User: My target is an Arm DNA-binding domain-containing protein from Bacteroidota, possibly just one domain of it.

Target sequence: MLEKSFGLLYYLKQTKNQKNENRYIYLRITVDGERREISTKRQWISDQWNAQLGRTTGISEEAKELHSYLDLVSVKVYRAKTKLLEDNKPVTAENIKDVLIGKDEKKFHHGSISTS

Starting minibinder, 91 residues: MREIFRRLLDEFGRELAYAPIPVRERAEKSHFELVAASGELSEEEKEDVREEILYLRVRAEIAGPGGRPLTPEERARARAEARRELEALRQ

In silico complex, binder last:
Amino acid sequence: MLEKSFGLLYYLKQTKNQKNENRYIYLRITVDGERREISTKRQWISDQWNAQLGRTTGISEEAKELHSYLDLVSVKVYRAKTKLLEDNKPVTAENIKDVLIGKDEKKFHHGSISTS
Amino acid sequence: MREIFRRLLDEFGRELAYAPIPVRERAEKSHFELVAASGELSEEEKEDVREEILYLRVRAEIAGPGGRPLTPEERARARAEARRELEALRQ
Repeated sequence: MLEKSFGLLYYLKQTKNQKNENRYIYLRITVDGERREISTKRQWISDQWNAQLGRTTGISEEAKELHSYLDLVSVKVYRAKTKLLEDNKPVTAENIKDVLIGKDEKKFHHGSISTS
Repeated sequence: MREIFRRLLDEFGRELAYAPIPVRERAEKSHFELVAASGELSEEEKEDVREEILYLRVRAEIAGPGGRPLTPEERARARAEARRELEALRQ
């Protein structure tokens, strides 16, 4: 039986000047080969990032706070998946992203506060 | 208790039941590491936050996927289990 592929990866957004600098952390959501990316709106210095693990190499309180936040985001992704199932909507990377950023509603009165 | 930990626990409790066990366990570990590293919490406050983290995880295990409401008896059972687990960590 072919199982649905579902993956989450946190990565630093590439910039044109690739020096050791703070970069935004993005979440890549992959569902059956479809990818969508979302900004976590958090930054980290590139010299302290493990690309394979999608986590900082730091041990500071700030690094631990970041990990706690990213893990909370991961948990919210699974809530988004469940919401789609409850609403009889396809579980796709696009639909998950739309739930997370507040675009899943047919109308935008509920999410009148802009993202950013 | 500091506002950042209060918000973290509130969001964690609402969302945790929807995550598979490995994701819940990683999140729990990350939250424990943040608590341990906190310069803002007293040792007593750290223990209170640790108990709440465990309680929320046990609640999620009882509620199952989808996060159904728990009865008062189930909540009490979750609290008792969280306290047992916290005591075991001190060993």

Where does the binder sit?

Model: The site is mostly helical, running from target Glu61 to Thr82, with Arg55 in a nearby loop. It mixes charged and polar side chains with the hydrophobic surfaces of Leu72, Val75 and Tyr78. The binder meets it with its first two helices and the loop between them. Every structure and binding outcome here is computed, not measured.

User: Binder Arg26, in helix 2, rests against target Asp71, close to the like-charged Arg55. Is Arg26Tyr predicted to weaken or strengthen the association?

Model: To weaken it greatly, leaving no reliable pose. Arginine's charge may suit target Asp71 enough to outweigh any repulsion, or the rigid ring may fit poorly.

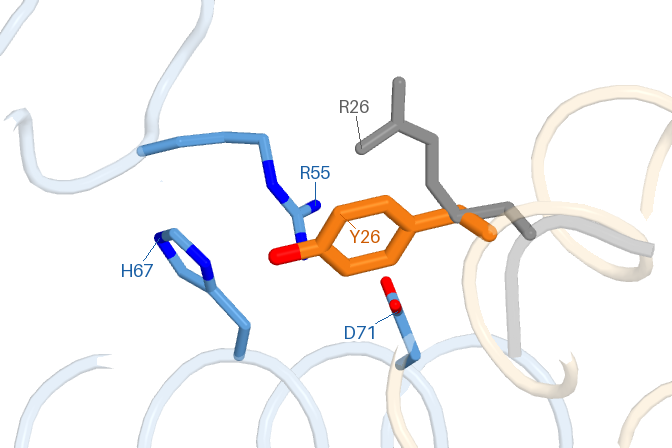
Arg26Tyr near target Arg55, His67 and Asp71, with the old side chain gray, the new one orange and target residues blue. In every panel, a dashed line is a polar contact in that particular model; the text goes by what most predictions agree on, which may be fewer bonds.

User: Binder Leu16, in helix 1, only grazes target Val75. True or false: Leu16Met would boost predicted affinity.

Model: False; it drops sharply, and the binder's placement becomes uncertain. So faint a contact hardly explains this, though leucine may support the binder's own fold.

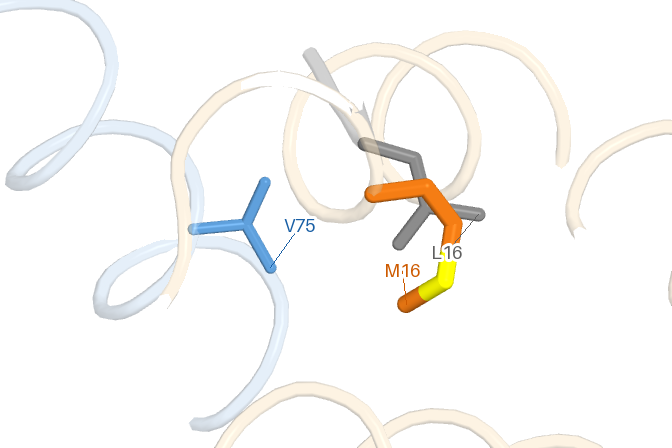
Leu16Met beside target Val75.

User: Binder Ala37, in helix 2, nestles against target Glu61 and Lys64. Tighter or looser predicted binding after Ala37Leu?

Model: Much looser, with no dependable complex. There is probably little room for a larger side chain.

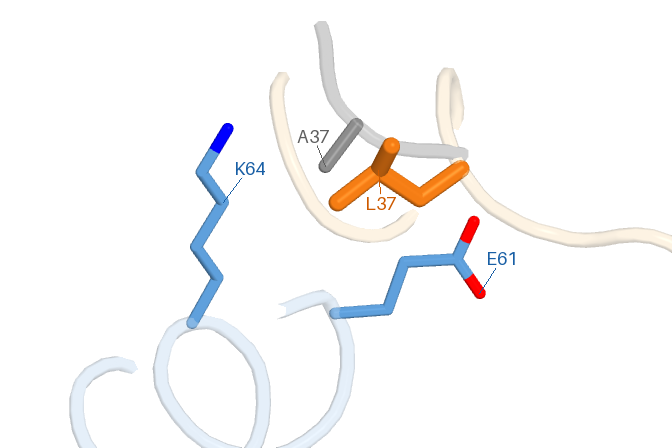
Ala37Leu with target Glu61 and Lys64.

User: Binder Tyr18, in helix 1, lies against target Tyr78, Arg79 and Thr82. Does the Tyr18Gly variant weaken or strengthen the modelled association?

Model: It weakens it severely, and no convincing pose emerges. Glycine removes the whole ring and may also destabilize the helix.

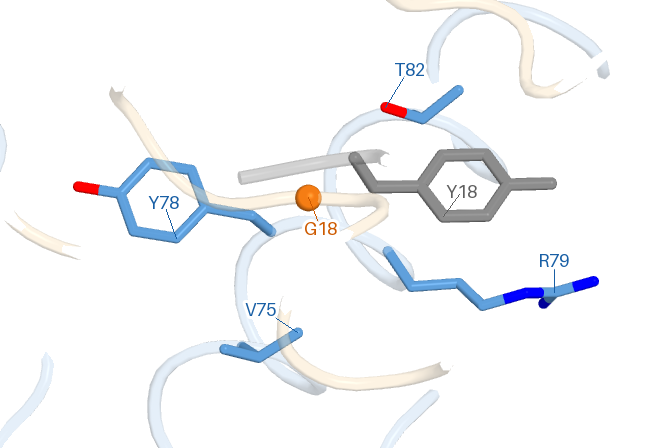
Tyr18Gly with target Val75, Tyr78, Arg79 and Thr82.

User: True or false: Tyr18Arg, replacing that same ring, would raise predicted affinity.

Model: False; it falls steeply, again without a trustworthy pose. Arginine likely substitutes poorly for aromatic packing, and it brings positive charge near target Arg79.

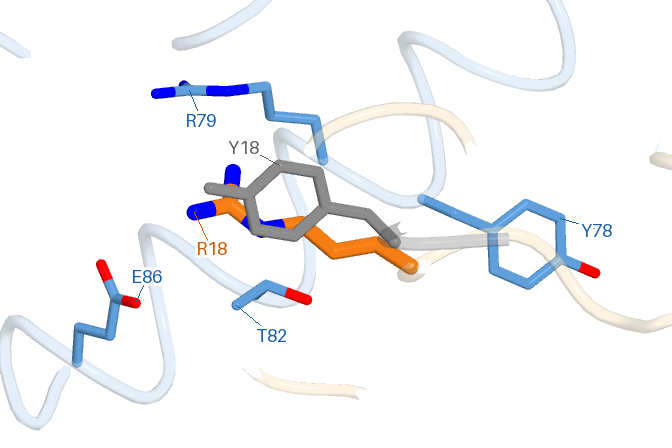
Tyr18Arg with target Tyr78, Arg79, Thr82 and Glu86.

User: Binder Glu15, in helix 1, touches target Val75, Lys76 and Arg79, forming a salt bridge with the last. Is binding expected to be tighter or looser after Glu15Asp?

Model: Much tighter, and this variant becomes the running best. Asp15 keeps the salt bridge but leaves target Val75 and Lys76. Binder Phe12 and His31 now meet target Leu72 in place of binder Glu11, and the backbone of binder Gly39 hydrogen-bonds to target Glu61. Being one carbon shorter, aspartate may let the helices settle more snugly while preserving the charge pair.

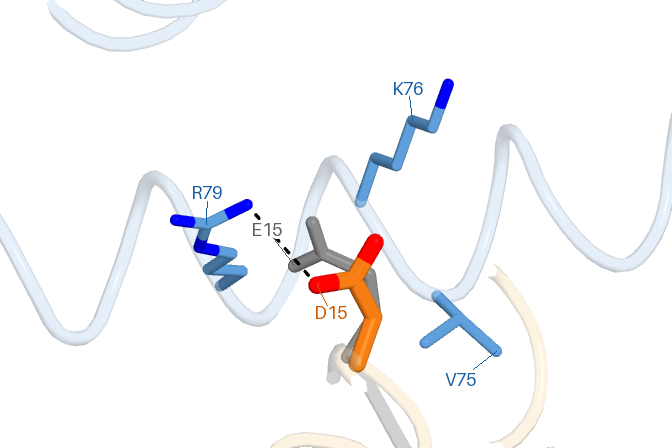
Glu15Asp with target Val75, Lys76 and Arg79.

User: With Asp15 carried forward, binder Glu33 in helix 2 leans on target Lys64 and forms a salt bridge with it. Does Glu33Trp weaken or strengthen the computed association?

Model: It weakens it greatly, and the binder cannot be placed reliably. The charge is gone, and the bulky indole may crowd this end of the interface.

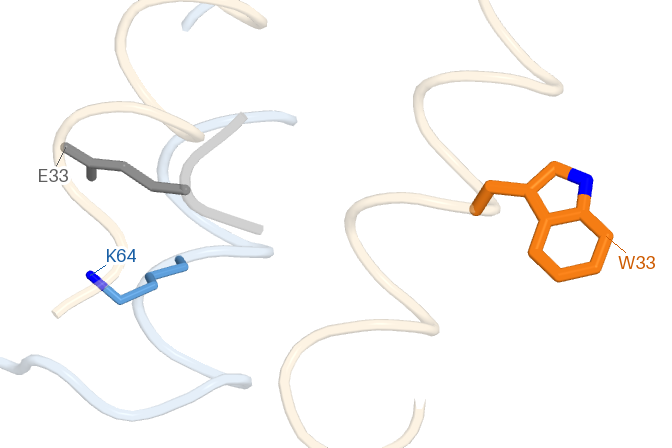
Glu33Trp beside target Lys64.

User: True or false: Glu33Asp, shortening that same partner of target Lys64, would boost predicted affinity.

Model: False; it stays about level, so the running best keeps Glu33. Asp33 still touches Lys64 but loses the salt bridge. That suggests the bridge is dispensable and tryptophan's trouble is more likely its bulk.

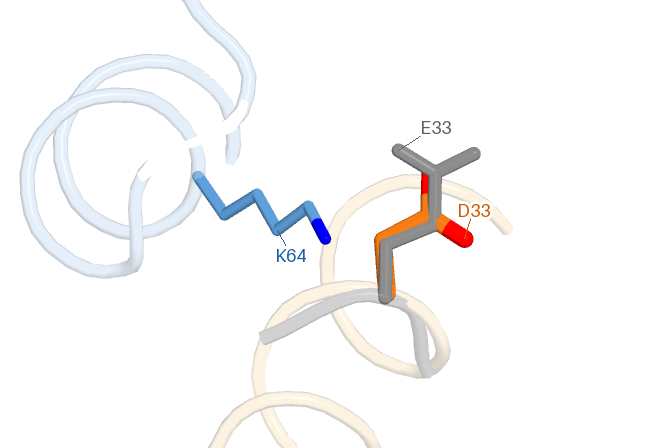
Glu33Asp beside target Lys64.

User: Binder Phe32, in helix 2, has no lasting contact with the target. Tighter or looser modelled binding after Phe32Ile?

Model: Tighter, and Ile32 joins Asp15 in the running best. Isoleucine makes no consistent target contact either, so the interface doesn't explain the gain. Better packing within the binder is one possibility.

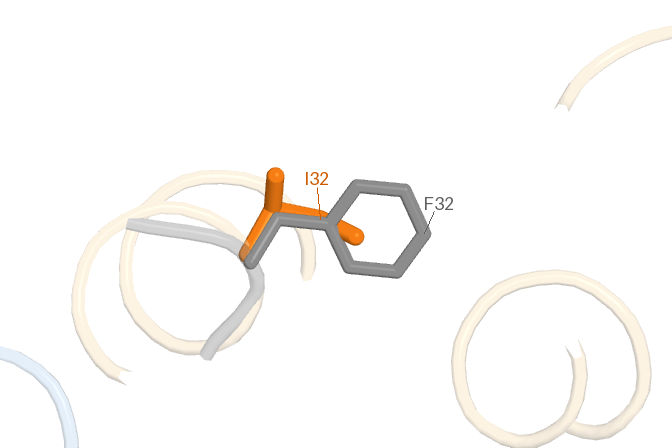
Phe32Ile, with no target residue near enough to draw.

User: Binder Ala19, in the loop after helix 1, sits against target Val75. Is Ala19Ser predicted to weaken or strengthen the association?

Model: To weaken it considerably. Ser19 merely brushes target Val75 and Tyr78, and the binder shifts. Its His31 leaves target Leu72, its Ala37 leaves target Glu61, and its Glu33 loses the salt bridge. A hydroxyl probably suits this hydrophobic spot poorly.

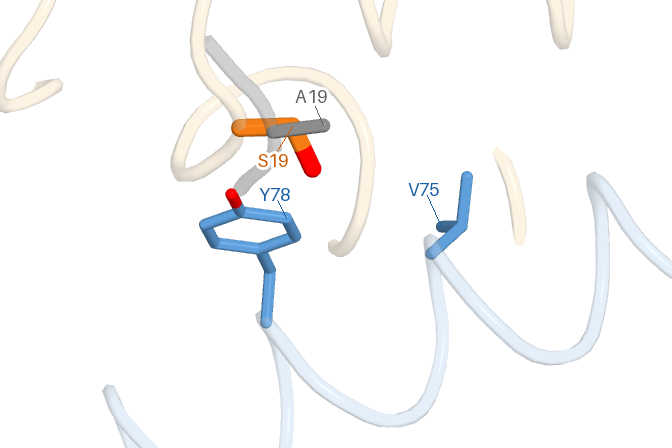
Ala19Ser with target Val75 and Tyr78.

User: Binder Tyr18 still spans target Tyr78, Arg79 and Thr82. True or false: Tyr18Met would increase computed affinity.

Model: False; it goes far down. Met18 reaches only Arg79. Binder His31 gains a hydrogen bond to target Ser68, but the binder's Glu33 salt bridge and Gly39 hydrogen bond disappear. A flexible hydrophobic chain apparently cannot cover what the broad ring does.

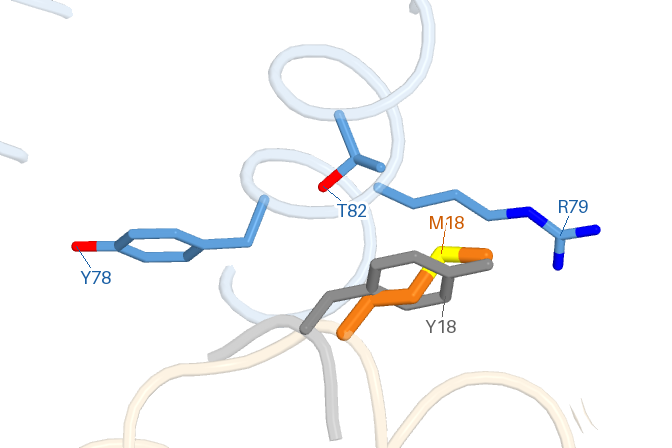
Tyr18Met with target Tyr78, Arg79 and Thr82.

User: Binder Ala37 still touches target Glu61 and Lys64. Tighter or looser predicted binding after Ala37Leu, now alongside Asp15 and Ile32?

Model: Much looser. This time there is a pose, with Leu37 touching both residues. Binder Arg26 gains a salt bridge to target Asp71, and binder His31 a hydrogen bond to target Ser68. However, binder Gly39 loses its bond to target Glu61, and binder Arg14 approaches the like-charged target Arg79. Leucine may wedge the neighbouring loop away.

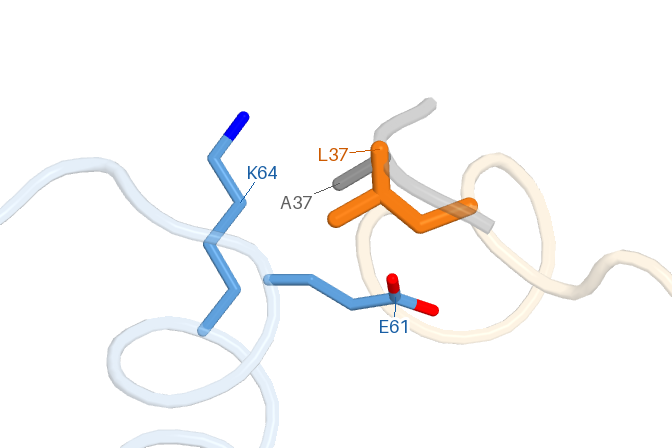
Ala37Leu with target Glu61 and Lys64.

User: Binder Ser30, in helix 2, contacts target His67 and Ser68 and hydrogen-bonds to target Asp71. Does Ser30Ala weaken or strengthen the modelled association?

Model: It weakens it drastically, leaving no credible pose. Alanine lacks only the hydroxyl, which points to that hydrogen bond as an anchor.

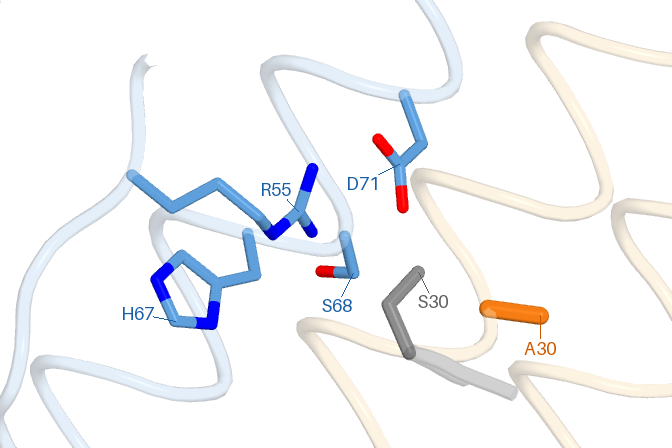
Ser30Ala with target Arg55, His67, Ser68 and Asp71.

User: True or false: on the present running best, Tyr18Arg would boost predicted affinity by replacing the ring against target Tyr78, Arg79 and Thr82.

Model: False; it plunges, and the placement is again uncertain. The two retained mutations apparently cannot compensate for exchanging the ring for a positive charge.

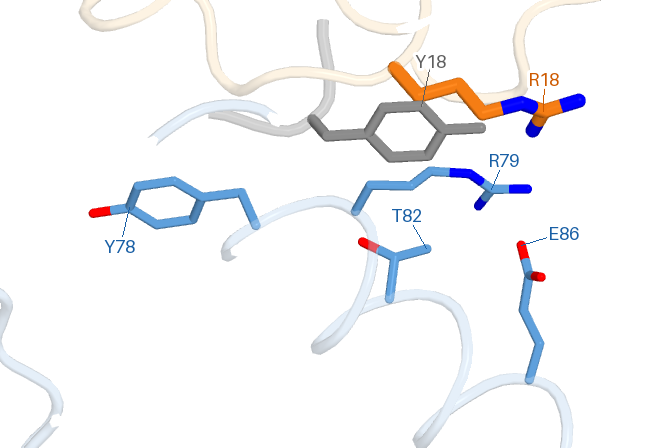
Tyr18Arg with target Tyr78, Arg79, Thr82 and Glu86.

User: Back to binder Ala19, against target Val75. Tighter or looser computed binding after Ala19Arg?

Model: Far looser, with no reliable arrangement. Together with the serine variant, this suggests the position needs something both small and nonpolar.

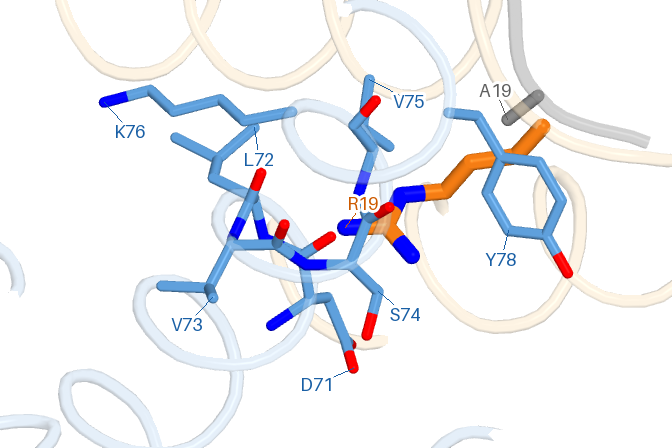
Ala19Arg with target Asp71, Leu72, Val73, Ser74, Val75, Lys76 and Tyr78.

User: Binder Phe12, in helix 1, rests on target Leu72. Is Phe12Val expected to weaken or strengthen the association?

Model: To weaken it greatly, although Val12 still touches Leu72. Binder His31 leaves that leucine and hydrogen-bonds to target Ser68, which binder Ser30 no longer touches. Binder Arg26 gains a salt bridge to target Asp71, binder Glu33 loses its own, and binder Arg14 nears target Arg79. The larger ring probably supports the surrounding packing.

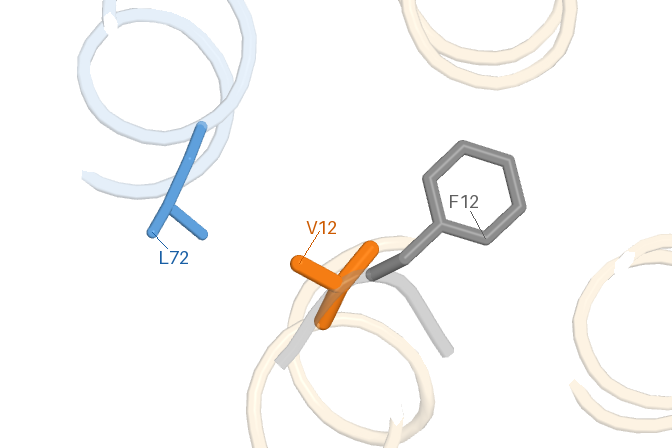
Phe12Val beside target Leu72.

User: Binder Leu34, in helix 2, lies across target Lys64 and Glu65. True or false: Leu34Val would improve modelled affinity.

Model: False; it drops heavily. Val34 reaches only Lys64. Binder Arg26 pairs with target Asp71, but binder Glu33 loses its salt bridge and binder Arg14 nears the like-charged target Lys76. Valine seems too short to cover the carbon stems of both Lys64 and Glu65.

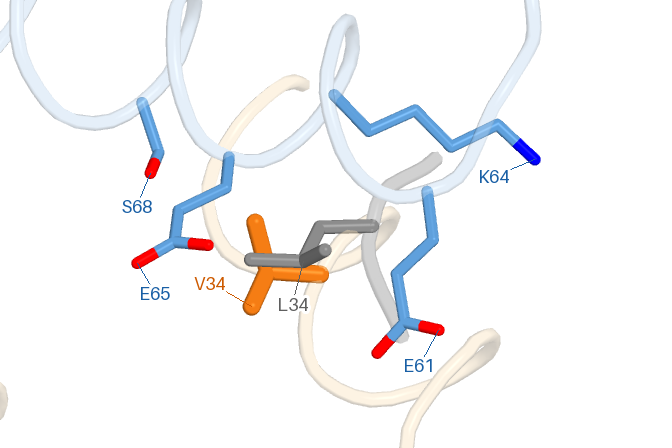
Leu34Val with target Glu61, Lys64, Glu65 and Ser68.

User: Tighter or looser predicted binding after Tyr18Thr, where the binder's ring meets target Tyr78, Arg79 and Thr82?

Model: Much looser. Thr18 touches target Arg79 and Thr82 and hydrogen-bonds to the Arg79 backbone, but misses Tyr78. The binder moves, and its Ala19 leaves target Val75. The new bond apparently cannot repay the lost packing.

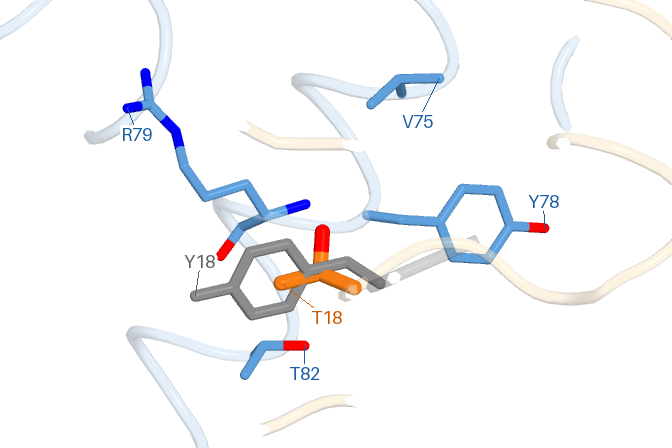
Tyr18Thr with target Val75, Tyr78, Arg79 and Thr82.

User: Which design comes out best overall?

Model: The one carrying Glu15Asp and Phe32Ile. It is predicted to bind far better than the start, with a confidently modelled interface.

Its sequence: MREIFRRLLDEFGRDLAYAPIPVRERAEKSHIELVAASGELSEEEKEDVREEILYLRVRAEIAGPGGRPLTPEERARARAEARRELEALRQ

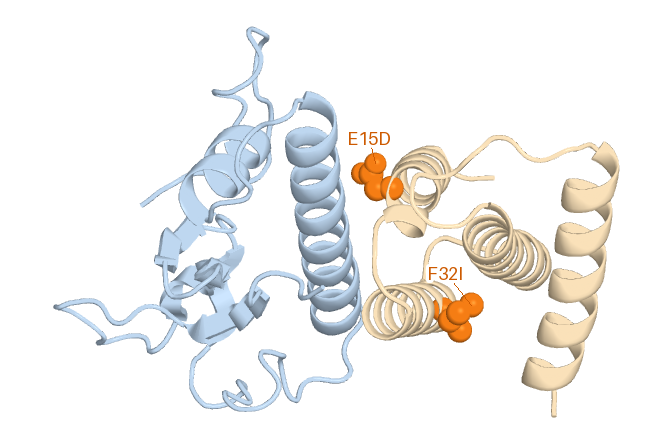
The final complex, with the target pale blue, the binder pale orange and binder Asp15 and Ile32 as orange spheres.

User: What does this target want from a binder?

Model: At one end, the predictions favor a broad aromatic ring at binder position 18, against target Tyr78, Arg79 and Thr82. They also favor a short acid at binder position 15 for target Arg79, and a small nonpolar residue at 19 for target Val75.

In the middle, they favor binder Phe12's large hydrophobic side chain on target Leu72 and binder Ser30's hydroxyl on target Asp71. At the other end, binder Leu34 supplies reach and Ala37 stays small, next to the Gly39 backbone bond to target Glu61. Binder Arg26, Leu16 and Ile32 are also worth keeping, though target contacts don't explain the last two.

The predictions argue against bulk at binder positions 33 and 37, polarity at 19, and trimming 12, 18, 30 or 34. An extra salt bridge or hydrogen bond is not enough on its own, since several variants gain one and are still predicted to bind far more weakly.